Designing a nanobody against PqqD

The target is PqqD, the peptide chaperone of pyrroloquinoline quinone biosynthesis.

Target sequence: MHAPRVRTVITPESRPRLGAHVRLQYDDLRGRWAVLAPEKVLWPDDISTDILKRCDGTASLYEIIAALIRDYNAPEDEIGPDVMAFLQQWSDQLLVRCEVEA

Starting nanobody, numbered sequentially along the chain: QVQLVESGGGLVQAGGSLRLSCAASRRTSSIKIMAWFRQAPGKEREFVAKIKWDDGSTTYGDSVKGRFTISRDKGKNTVYLQMDSLKPEDTAVYYCAASKFYPYDFDSSVGVYWGQGTQVTVSS

In silico complex, binder last:
Amino acid sequence: MHAPRVRTVITPESRPRLGAHVRLQYDDLRGRWAVLAPEKVLWPDDISTDILKRCDGTASLYEIIAALIRDYNAPEDEIGPDVMAFLQQWSDQLLVRCEVEA
Amino acid sequence: QVQLVESGGGLVQAGGSLRLSCAASRRTSSIKIMAWFRQAPGKEREFVAKIKWDDGSTTYGDSVKGRFTISRDKGKNTVYLQMDSLKPEDTAVYYCAASKFYPYDFDSSVGVYWGQGTQVTVSS
């Protein structure tokens, strides 16, 4: 009998990175960034792409959100929850992962 | 964080008209786009129409072009979908969506919010 899977919960301290075999690549034909996953291609917008470029396993959500506030002149109380929800959704689809803390 | 409430759905005969409304719970100064999608039983959710909040420019799905009109009332924080020449194929749950940004794909982008949907049934 296997234990139930435990959902990875994204927190402000999380340090996300793209999942295994998930790549962010510029598509010259369409002139936009694509996310290449084993069974699908996704088309994030410019700010979502910026978030994903920052998912390098070293930046925390605190740091990612701070950069977006600066770069997009966005109120923290709006963009913070938006980024959290976005990355949680992508983690649930295994498109983003977080390192296990030691 | 943005709540969207759809209304105006119902039962209508083919060839008839309905007007859907979607009210946002927050002022739309942070919302850049509002859109309508629909999902028929057993099918994937389909893009219907979108409108840029600031300039009012619109885009329509091919299956509804010429029959449906999206519009907005900035003062009421509300988007509308006027549906004319309705067909049985238009039967679906219609969902309102809002984005704080300019997504290509509403399911793959940050800052997108969805309503609970309103049923439209077109009888022959």
């Amino acid at each position: 009998m296997h234990a139930p899977r435990v959902r990875t919960v994204i927190t402000p301290e999380s340090r996300p990175r793209l999942g295994a075999h998930v790549r962010l690549q510029y598509d010259d034909l369409r002139g936009r960034w694509a996310v290449l996953a084993p069974e699908k291609v996704l088309w994030p917008d410019d700010i979502s792409t910026d978030i994903l470029k920052r998912c390098d396993g070293t930046a925390s959500l605190y740091e990612i959100i701070a950069a977006l506030i600066r770069d997009y002149n966005a109120p923290e109380d709006e963009i913070g929850p938006d980024v959290m929800a976005f990355l949680q959704q992508w983690s649930d689809q295994l498109l983003v992962r977080c390192e296990v803390e030691a | 964080q943005v709540q969207l409430v759809e209304s105006g759905g119902g039962l209508v005969q083919a060839g008839g008209s309905l007007r859907l409304s979607c009210a946002a719970s927050r002022r739309t100064s942070s919302i850049k786009i509002m859109a309508w999608f629909r999902q028929a039983p057993g099918k994937e959710r389909e893009f219907v129409a979108k409108i840029k909040w600031d300039d009012g420019s619109t885009t329509y799905g091919d299956s509804v072009k010429g029959r449906f009109t999206i519009s907005r009332d900035k003062g009421k924080n509300t988007v509308y979908l006027q549906m004319d020449s309705l067909k049985p194929e238009d039967t679906a749950v219609y969902y309102c969506a809002a984005s704080k940004f300019y997504p290509y794909d509403f399911d793959s982008s940050v800052g997108v919010y969805w309503g609970q949907g309103t049923q439209v049934t077109v009888s022959s």

Every structure and effect on binding here is a computed prediction, not a measurement.

Variant S108A is predicted to bind more tightly than the starting design, our first template. In the binder's CDR3 loop, Ser108 only grazes the target, whereas alanine settles against target Leu42, Trp43 and Pro44. Shedding a hydroxyl probably suits this nonpolar patch. Binder Tyr104 also gains contact with target Trp43, while binder Ser109 loses a hydrogen bond to the backbone of target Asp45. This variant becomes the template.

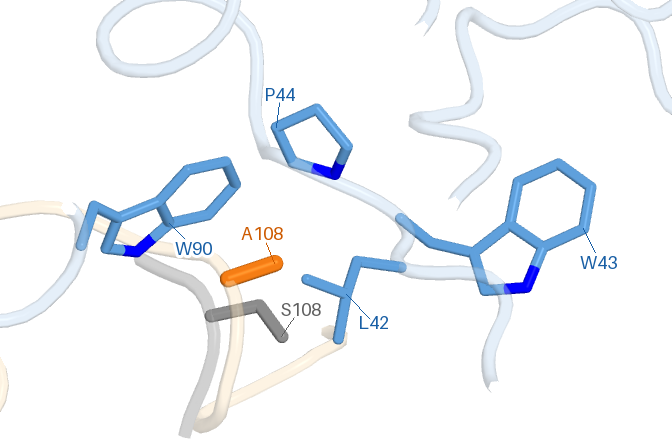
S108A, with the old side chain in gray, the new one in orange, and target Leu42, Trp43, Pro44 and Trp90 in blue. These views use one predicted model apiece and draw its polar contacts as dashes; the text counts only contacts that most of the models share.

Following Y104D, the binder is expected to hold the target about as tightly as the template does. Tyr104 in CDR3 rests against target Arg32 and Trp43. Aspartate gives up the tryptophan contact but forms a salt bridge with the arginine, apparently an even trade. The template stays.

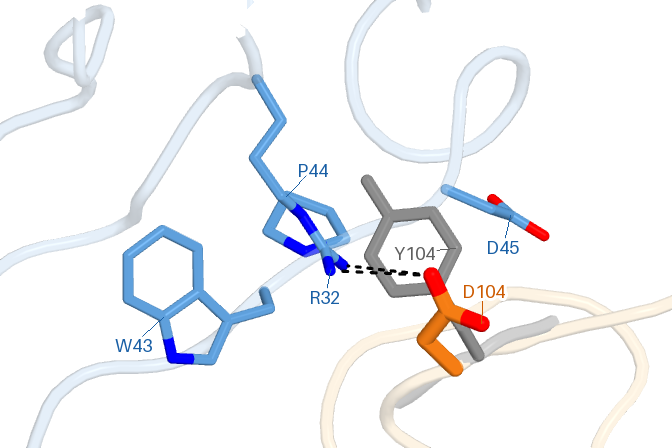
Y104D beside target Arg32, Trp43, Pro44 and Asp45.

The S30T variant is predicted to bind about as well as the template. Ser30 in CDR1 hydrogen-bonds to target Glu78, which threonine hardly reaches. That bond seems to matter little, and the substitution is not kept.

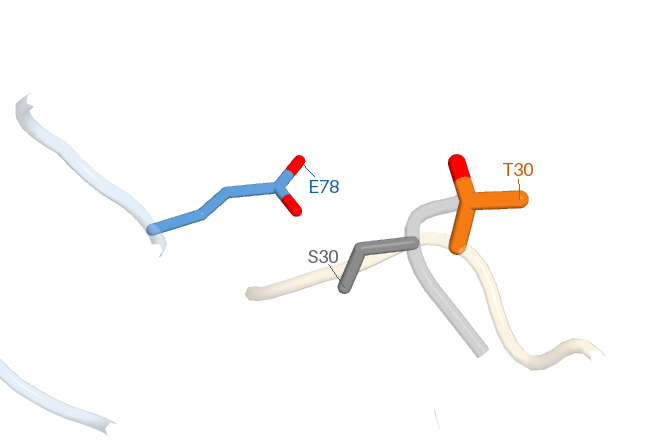
S30T beside target Glu78.

Variant A108V is modelled as a looser binder than the template. Valine keeps target Leu42 and reaches Trp90, but leaves Trp43 and Pro44. Despite some gains nearby, target Trp43 also loses its contact with binder Tyr104 and its backbone hydrogen bond with binder Asp105. The branched side chain may nudge the loop out of place.

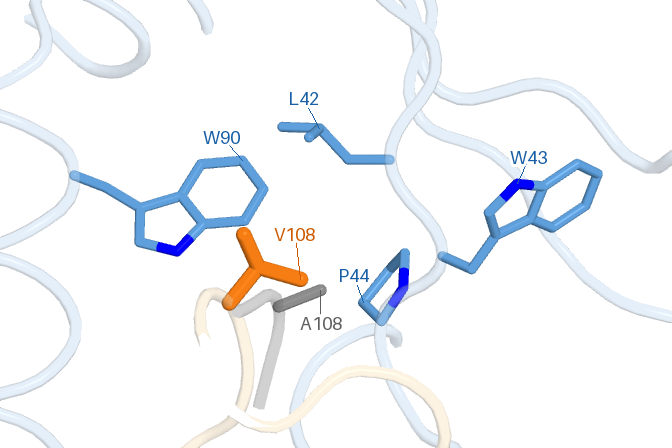
A108V among target Leu42, Trp43, Pro44 and Trp90.

Following V110I, predicted binding is about level with the template. Val110 in CDR3 nestles among Ile47, Ile51, Asp82, Val83 and Phe86 on the target's helices, and its backbone hydrogen-bonds to target Ser48. Isoleucine does all the same things, so this mostly hydrophobic pocket seems to accept an extra carbon without rewarding it. Valine stays.

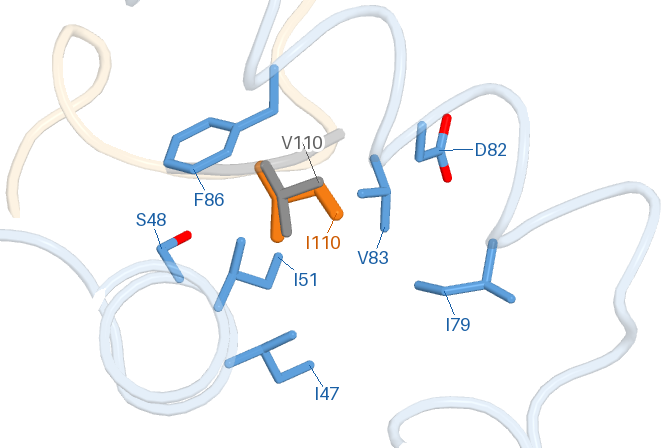
V110I among target Ile47, Ser48, Ile51, Asp82, Val83 and Phe86.

The V110A variant is expected to bind less strongly than the template. Alanine preserves the backbone bond to target Ser48, but of the pocket's lining it touches only Phe86. Binder Tyr104 also loses target Trp43. A lone methyl group probably leaves the pocket underfilled.

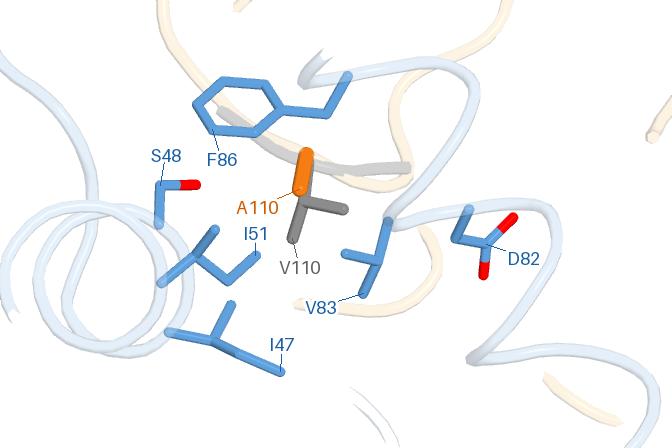
V110A among target Ile47, Ser48, Ile51, Asp82, Val83 and Phe86.

Variant D105E+V110I+G111K is predicted to be far looser than the template. Beforehand, binder Asp105 lies against target Trp43 and bonds to its backbone, Val110 fills its pocket, and Gly111 skims target Asp82. Afterward, the binder cannot be placed reliably. Since V110I alone is tolerated, suspicion falls on the longer glutamate, the new lysine or the combination.

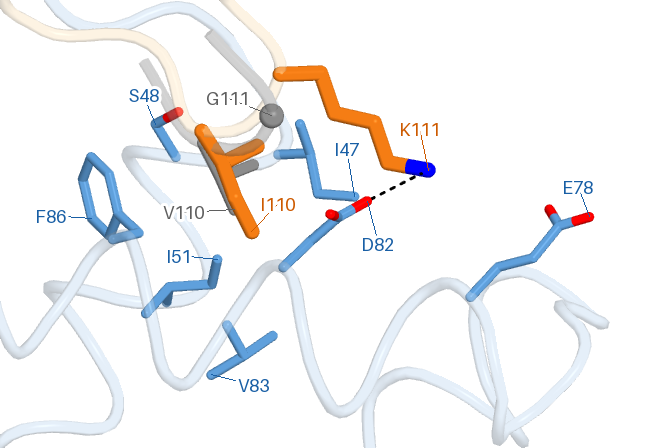
V110I and G111K, with target residues including Ile47, Glu78, Asp82 and Phe86.

Following P103S+Y104I+D105G, the binder is expected to bind much less tightly, and it sits differently on the target. In the template, these CDR3 residues lie by target Asp45, Arg32 and Trp43. Now the backbones of binder Ser103 and Ile104 bond to target Asp82, the isoleucine leans on target Asp82 and Phe86, and binder Gly105 bonds to target Asp45. Removing a proline and adding a glycine may loosen the loop, though no single substitution can be blamed.

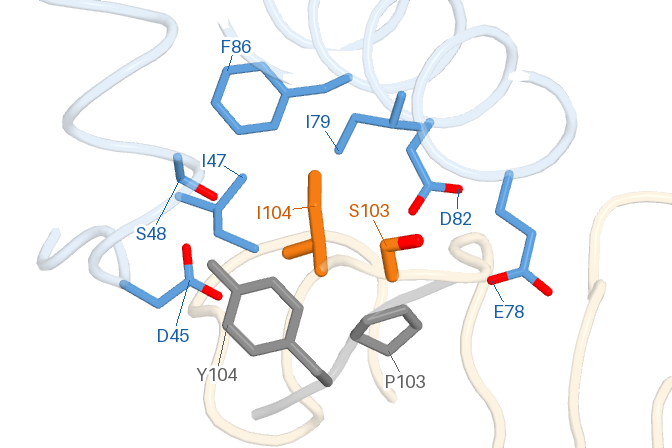
Y104I and P103S near target Asp45, Asp82 and Phe86, with the old binder laid onto the new pose.

The S109L variant is predicted to bind far more weakly than the template. Ser109 in CDR3 only brushes target Pro44, Asp45, Ser48 and Phe86, yet with leucine no dependable complex emerges. Those light contacts do not explain the drop, though there may simply be no room for a larger side chain.

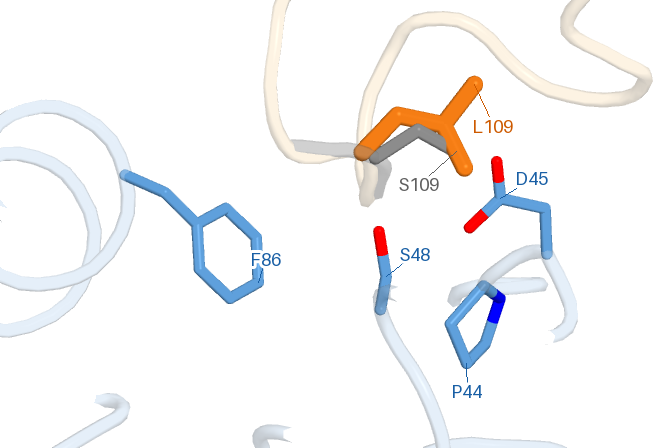
S109L near target Pro44, Asp45, Ser48 and Phe86.

Variant D105F+A108T+S109L is computed to be much looser than the template, with no trustworthy placement on the target. It replaces binder Asp105 and Ala108, which together hold the target's Leu42 to Pro44 stretch, along with the lightly touching Ser109. S109L is damaging enough alone, so this says little about the other two.

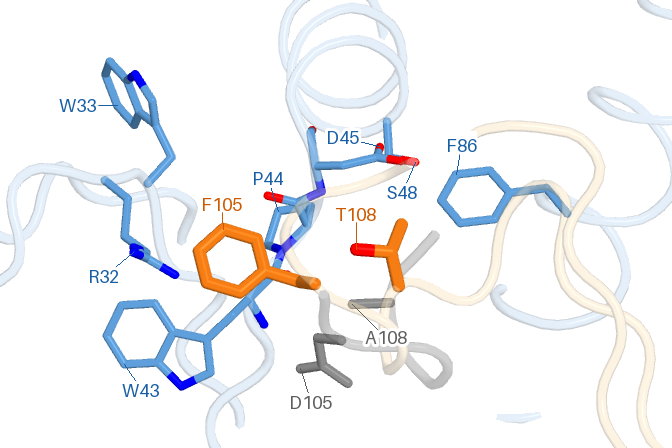
A108T and D105F near target Arg32, Trp43, Pro44 and Phe86, with the variant laid onto the template's pose.

Following F101V+Y102T+Y104D, the binder is predicted to bind more tightly than the template. In CDR3, valine gives up Phe101's contact with target Ile47, and position 102 has no lasting contact before or after. Binder Asp104 trades the tyrosine's packing for a salt bridge with target Arg32, and the backbone of binder Asp107 gains a hydrogen bond to target Trp90. Y104D alone is neutral, so the gain seems to need at least one of the other substitutions, perhaps through loop shape. All three enter the template.

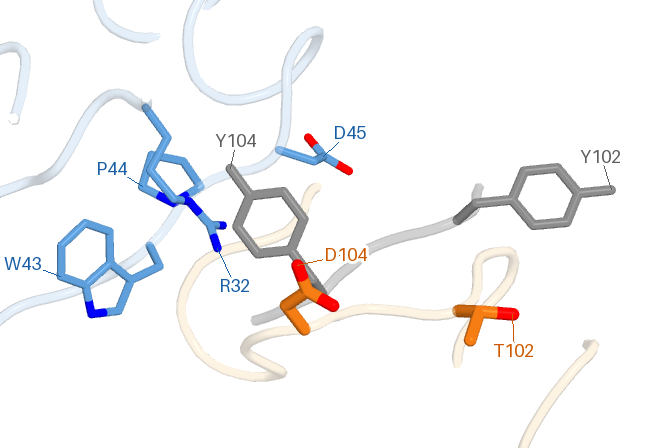
Y104D and Y102T, with target Arg32, Trp43, Pro44 and Asp45.

The A108F variant is expected to bind far less strongly than the new template. Phenylalanine keeps target Leu42 and reaches Gln89, Trp90 and Gln93, but abandons Trp43 and Pro44. Binder Asp105 loses its hold on target Trp43, and binder Asp107 its bond to target Trp90. As with valine, extra bulk seems to win new contacts at the expense of more valuable ones.

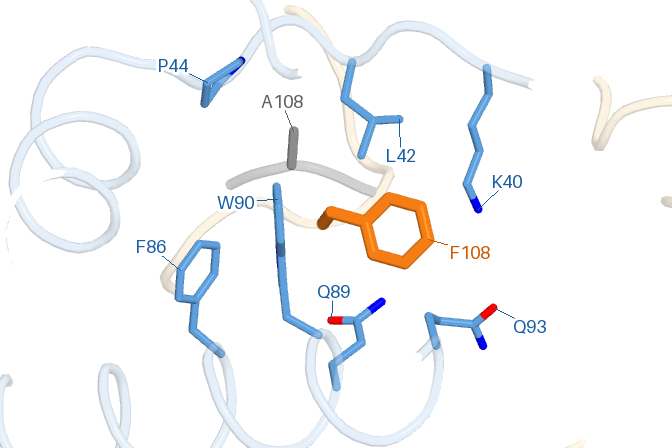
A108F among target Leu42, Pro44, Gln89, Trp90 and Gln93.

Variant K100Y is modelled as a tighter binder than the template. Lys100 in CDR3 forms salt bridges with target Glu78 and Asp82, while tyrosine makes no persistent contact. Instead, Arg27 in the binder's CDR1 pairs with both acids. Removing the lysine may free this acidic patch for a better-placed partner. K100Y joins the template.

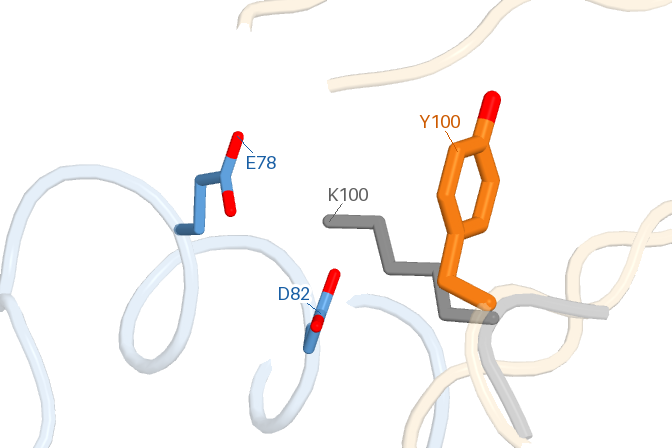
K100Y beside target Glu78 and Asp82.

Following S29Y, predicted binding is much weaker than the template's. Ser29 in CDR1 hydrogen-bonds to target Glu78 through both backbone and side chain. Tyrosine replaces those bonds with packing against target Pro75 and Glu78, and binder Tyr113 loses its bond to the backbone of target Asp82. A large ring appears to serve this carboxylate less well than short, closely placed donors.

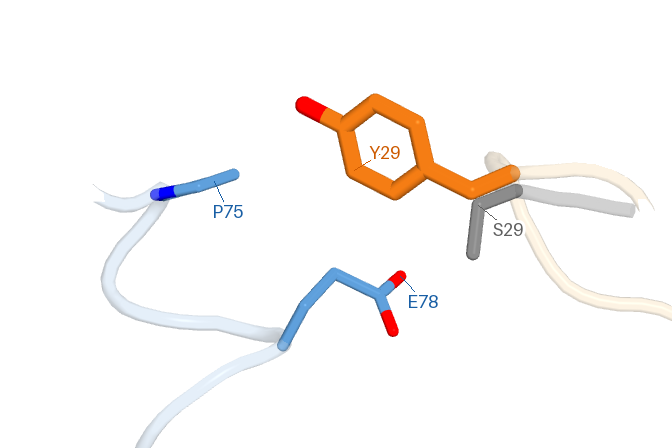
S29Y beside target Pro75 and Glu78.

The G111N variant is predicted to bind far less well than the template. Gly111 in CDR3 lightly touches target Asp82, and asparagine merely skims target Asp45 and Ile47. Binder Ala108 and Ser109 gain contacts, but binder Tyr113 loses target Ala85 and the backbone of target Asp82. Glycine may permit a loop shape that keeps this tyrosine seated.

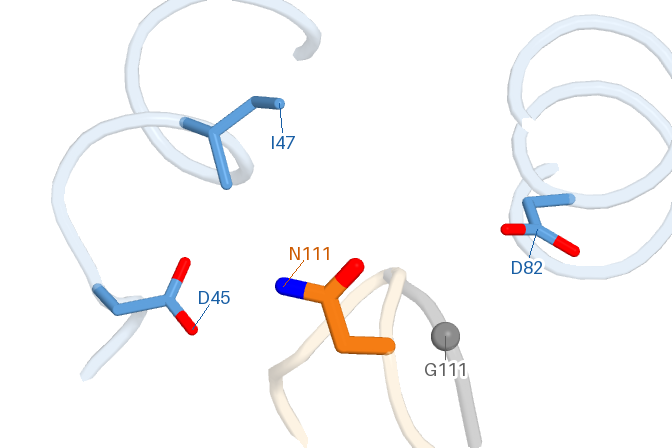
G111N near target Asp45, Ile47 and Asp82.

Variant D104R+A108S+S109G is expected to be far looser than the template, and its position on the target is uncertain. It reverses the charge that pairs with target Arg32, restores a hydroxyl beside target Leu42 and Pro44, and adds flexibility near target Asp45 and Ser48. Any of these could contribute.

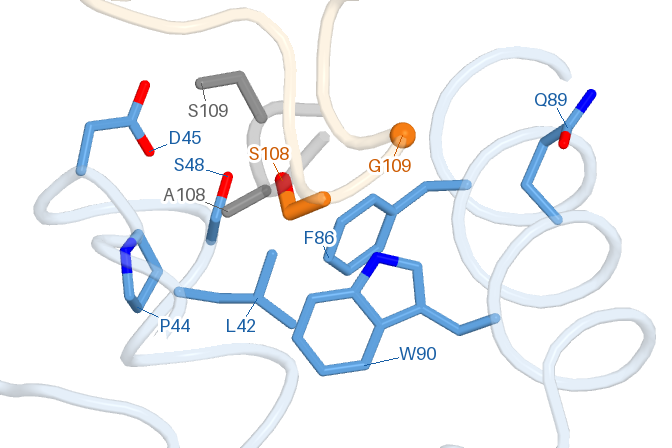
A108S and S109G near target Leu42, Pro44, Asp45 and Ser48, with the variant laid onto the template's pose.

Following Y113T, the binder is predicted to hold the target much less tightly. Tyr113, at the end of CDR3, lies against target Asp82 and Ala85 and hydrogen-bonds to both the side chain and backbone of that aspartate. Threonine has a hydroxyl too, but is probably too short, and makes no stable contact. A new bond from binder Ser109 to target Asp45 does not compensate.

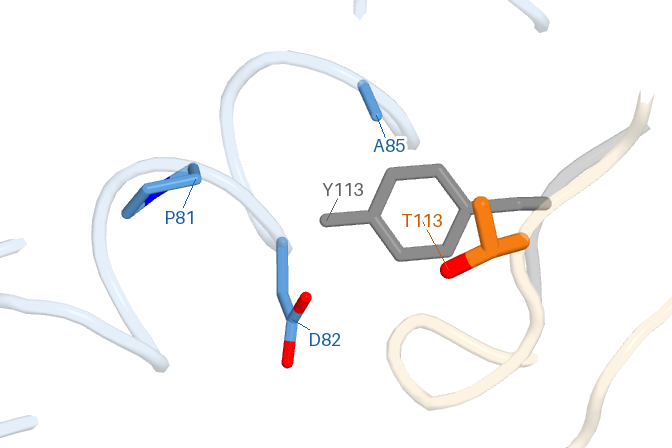
Y113T beside target Pro81, Asp82 and Ala85.

The best design overall is K100Y+F101V+Y102T+Y104D+S108A. It is predicted to bind far better than the starting nanobody, with a confidently modelled interface.

Final sequence: QVQLVESGGGLVQAGGSLRLSCAASRRTSSIKIMAWFRQAPGKEREFVAKIKWDDGSTTYGDSVKGRFTISRDKGKNTVYLQMDSLKPEDTAVYYCAASYVTPDDFDASVGVYWGQGTQVTVSS

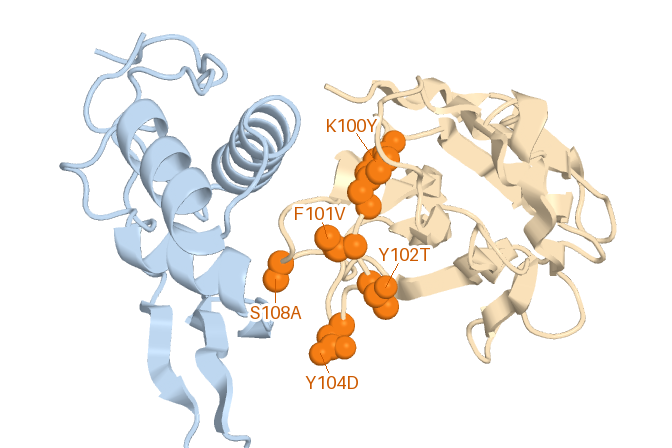
The final complex, with the target in pale blue, the binder in pale orange and the substituted side chains as orange spheres.

Against PqqD, the predictions favor nonpolar side chains of the right size. Binder position 110 needs valine or isoleucine for the pocket around target Ile47, Ile51, Val83 and Phe86. Binder position 108 does best with alanine against target Leu42 and Pro44, ahead of polar serine and of bulkier valine or phenylalanine.

Around that core, they favor polar partners for target Glu78 and Asp82: binder Arg27 for salt bridges, and Ser29 and Tyr113 for hydrogen bonds, with no competing lysine at binder position 100. On the other side, binder Asp105 holds target Trp43, the backbone of binder Asp107 bonds to target Trp90, and either aspartate or tyrosine at binder position 104 can meet target Arg32. The predictions argue against adding bulk at binder positions 29, 109 and 111, shortening 110 or 113, or rewriting 103 to 105 all at once.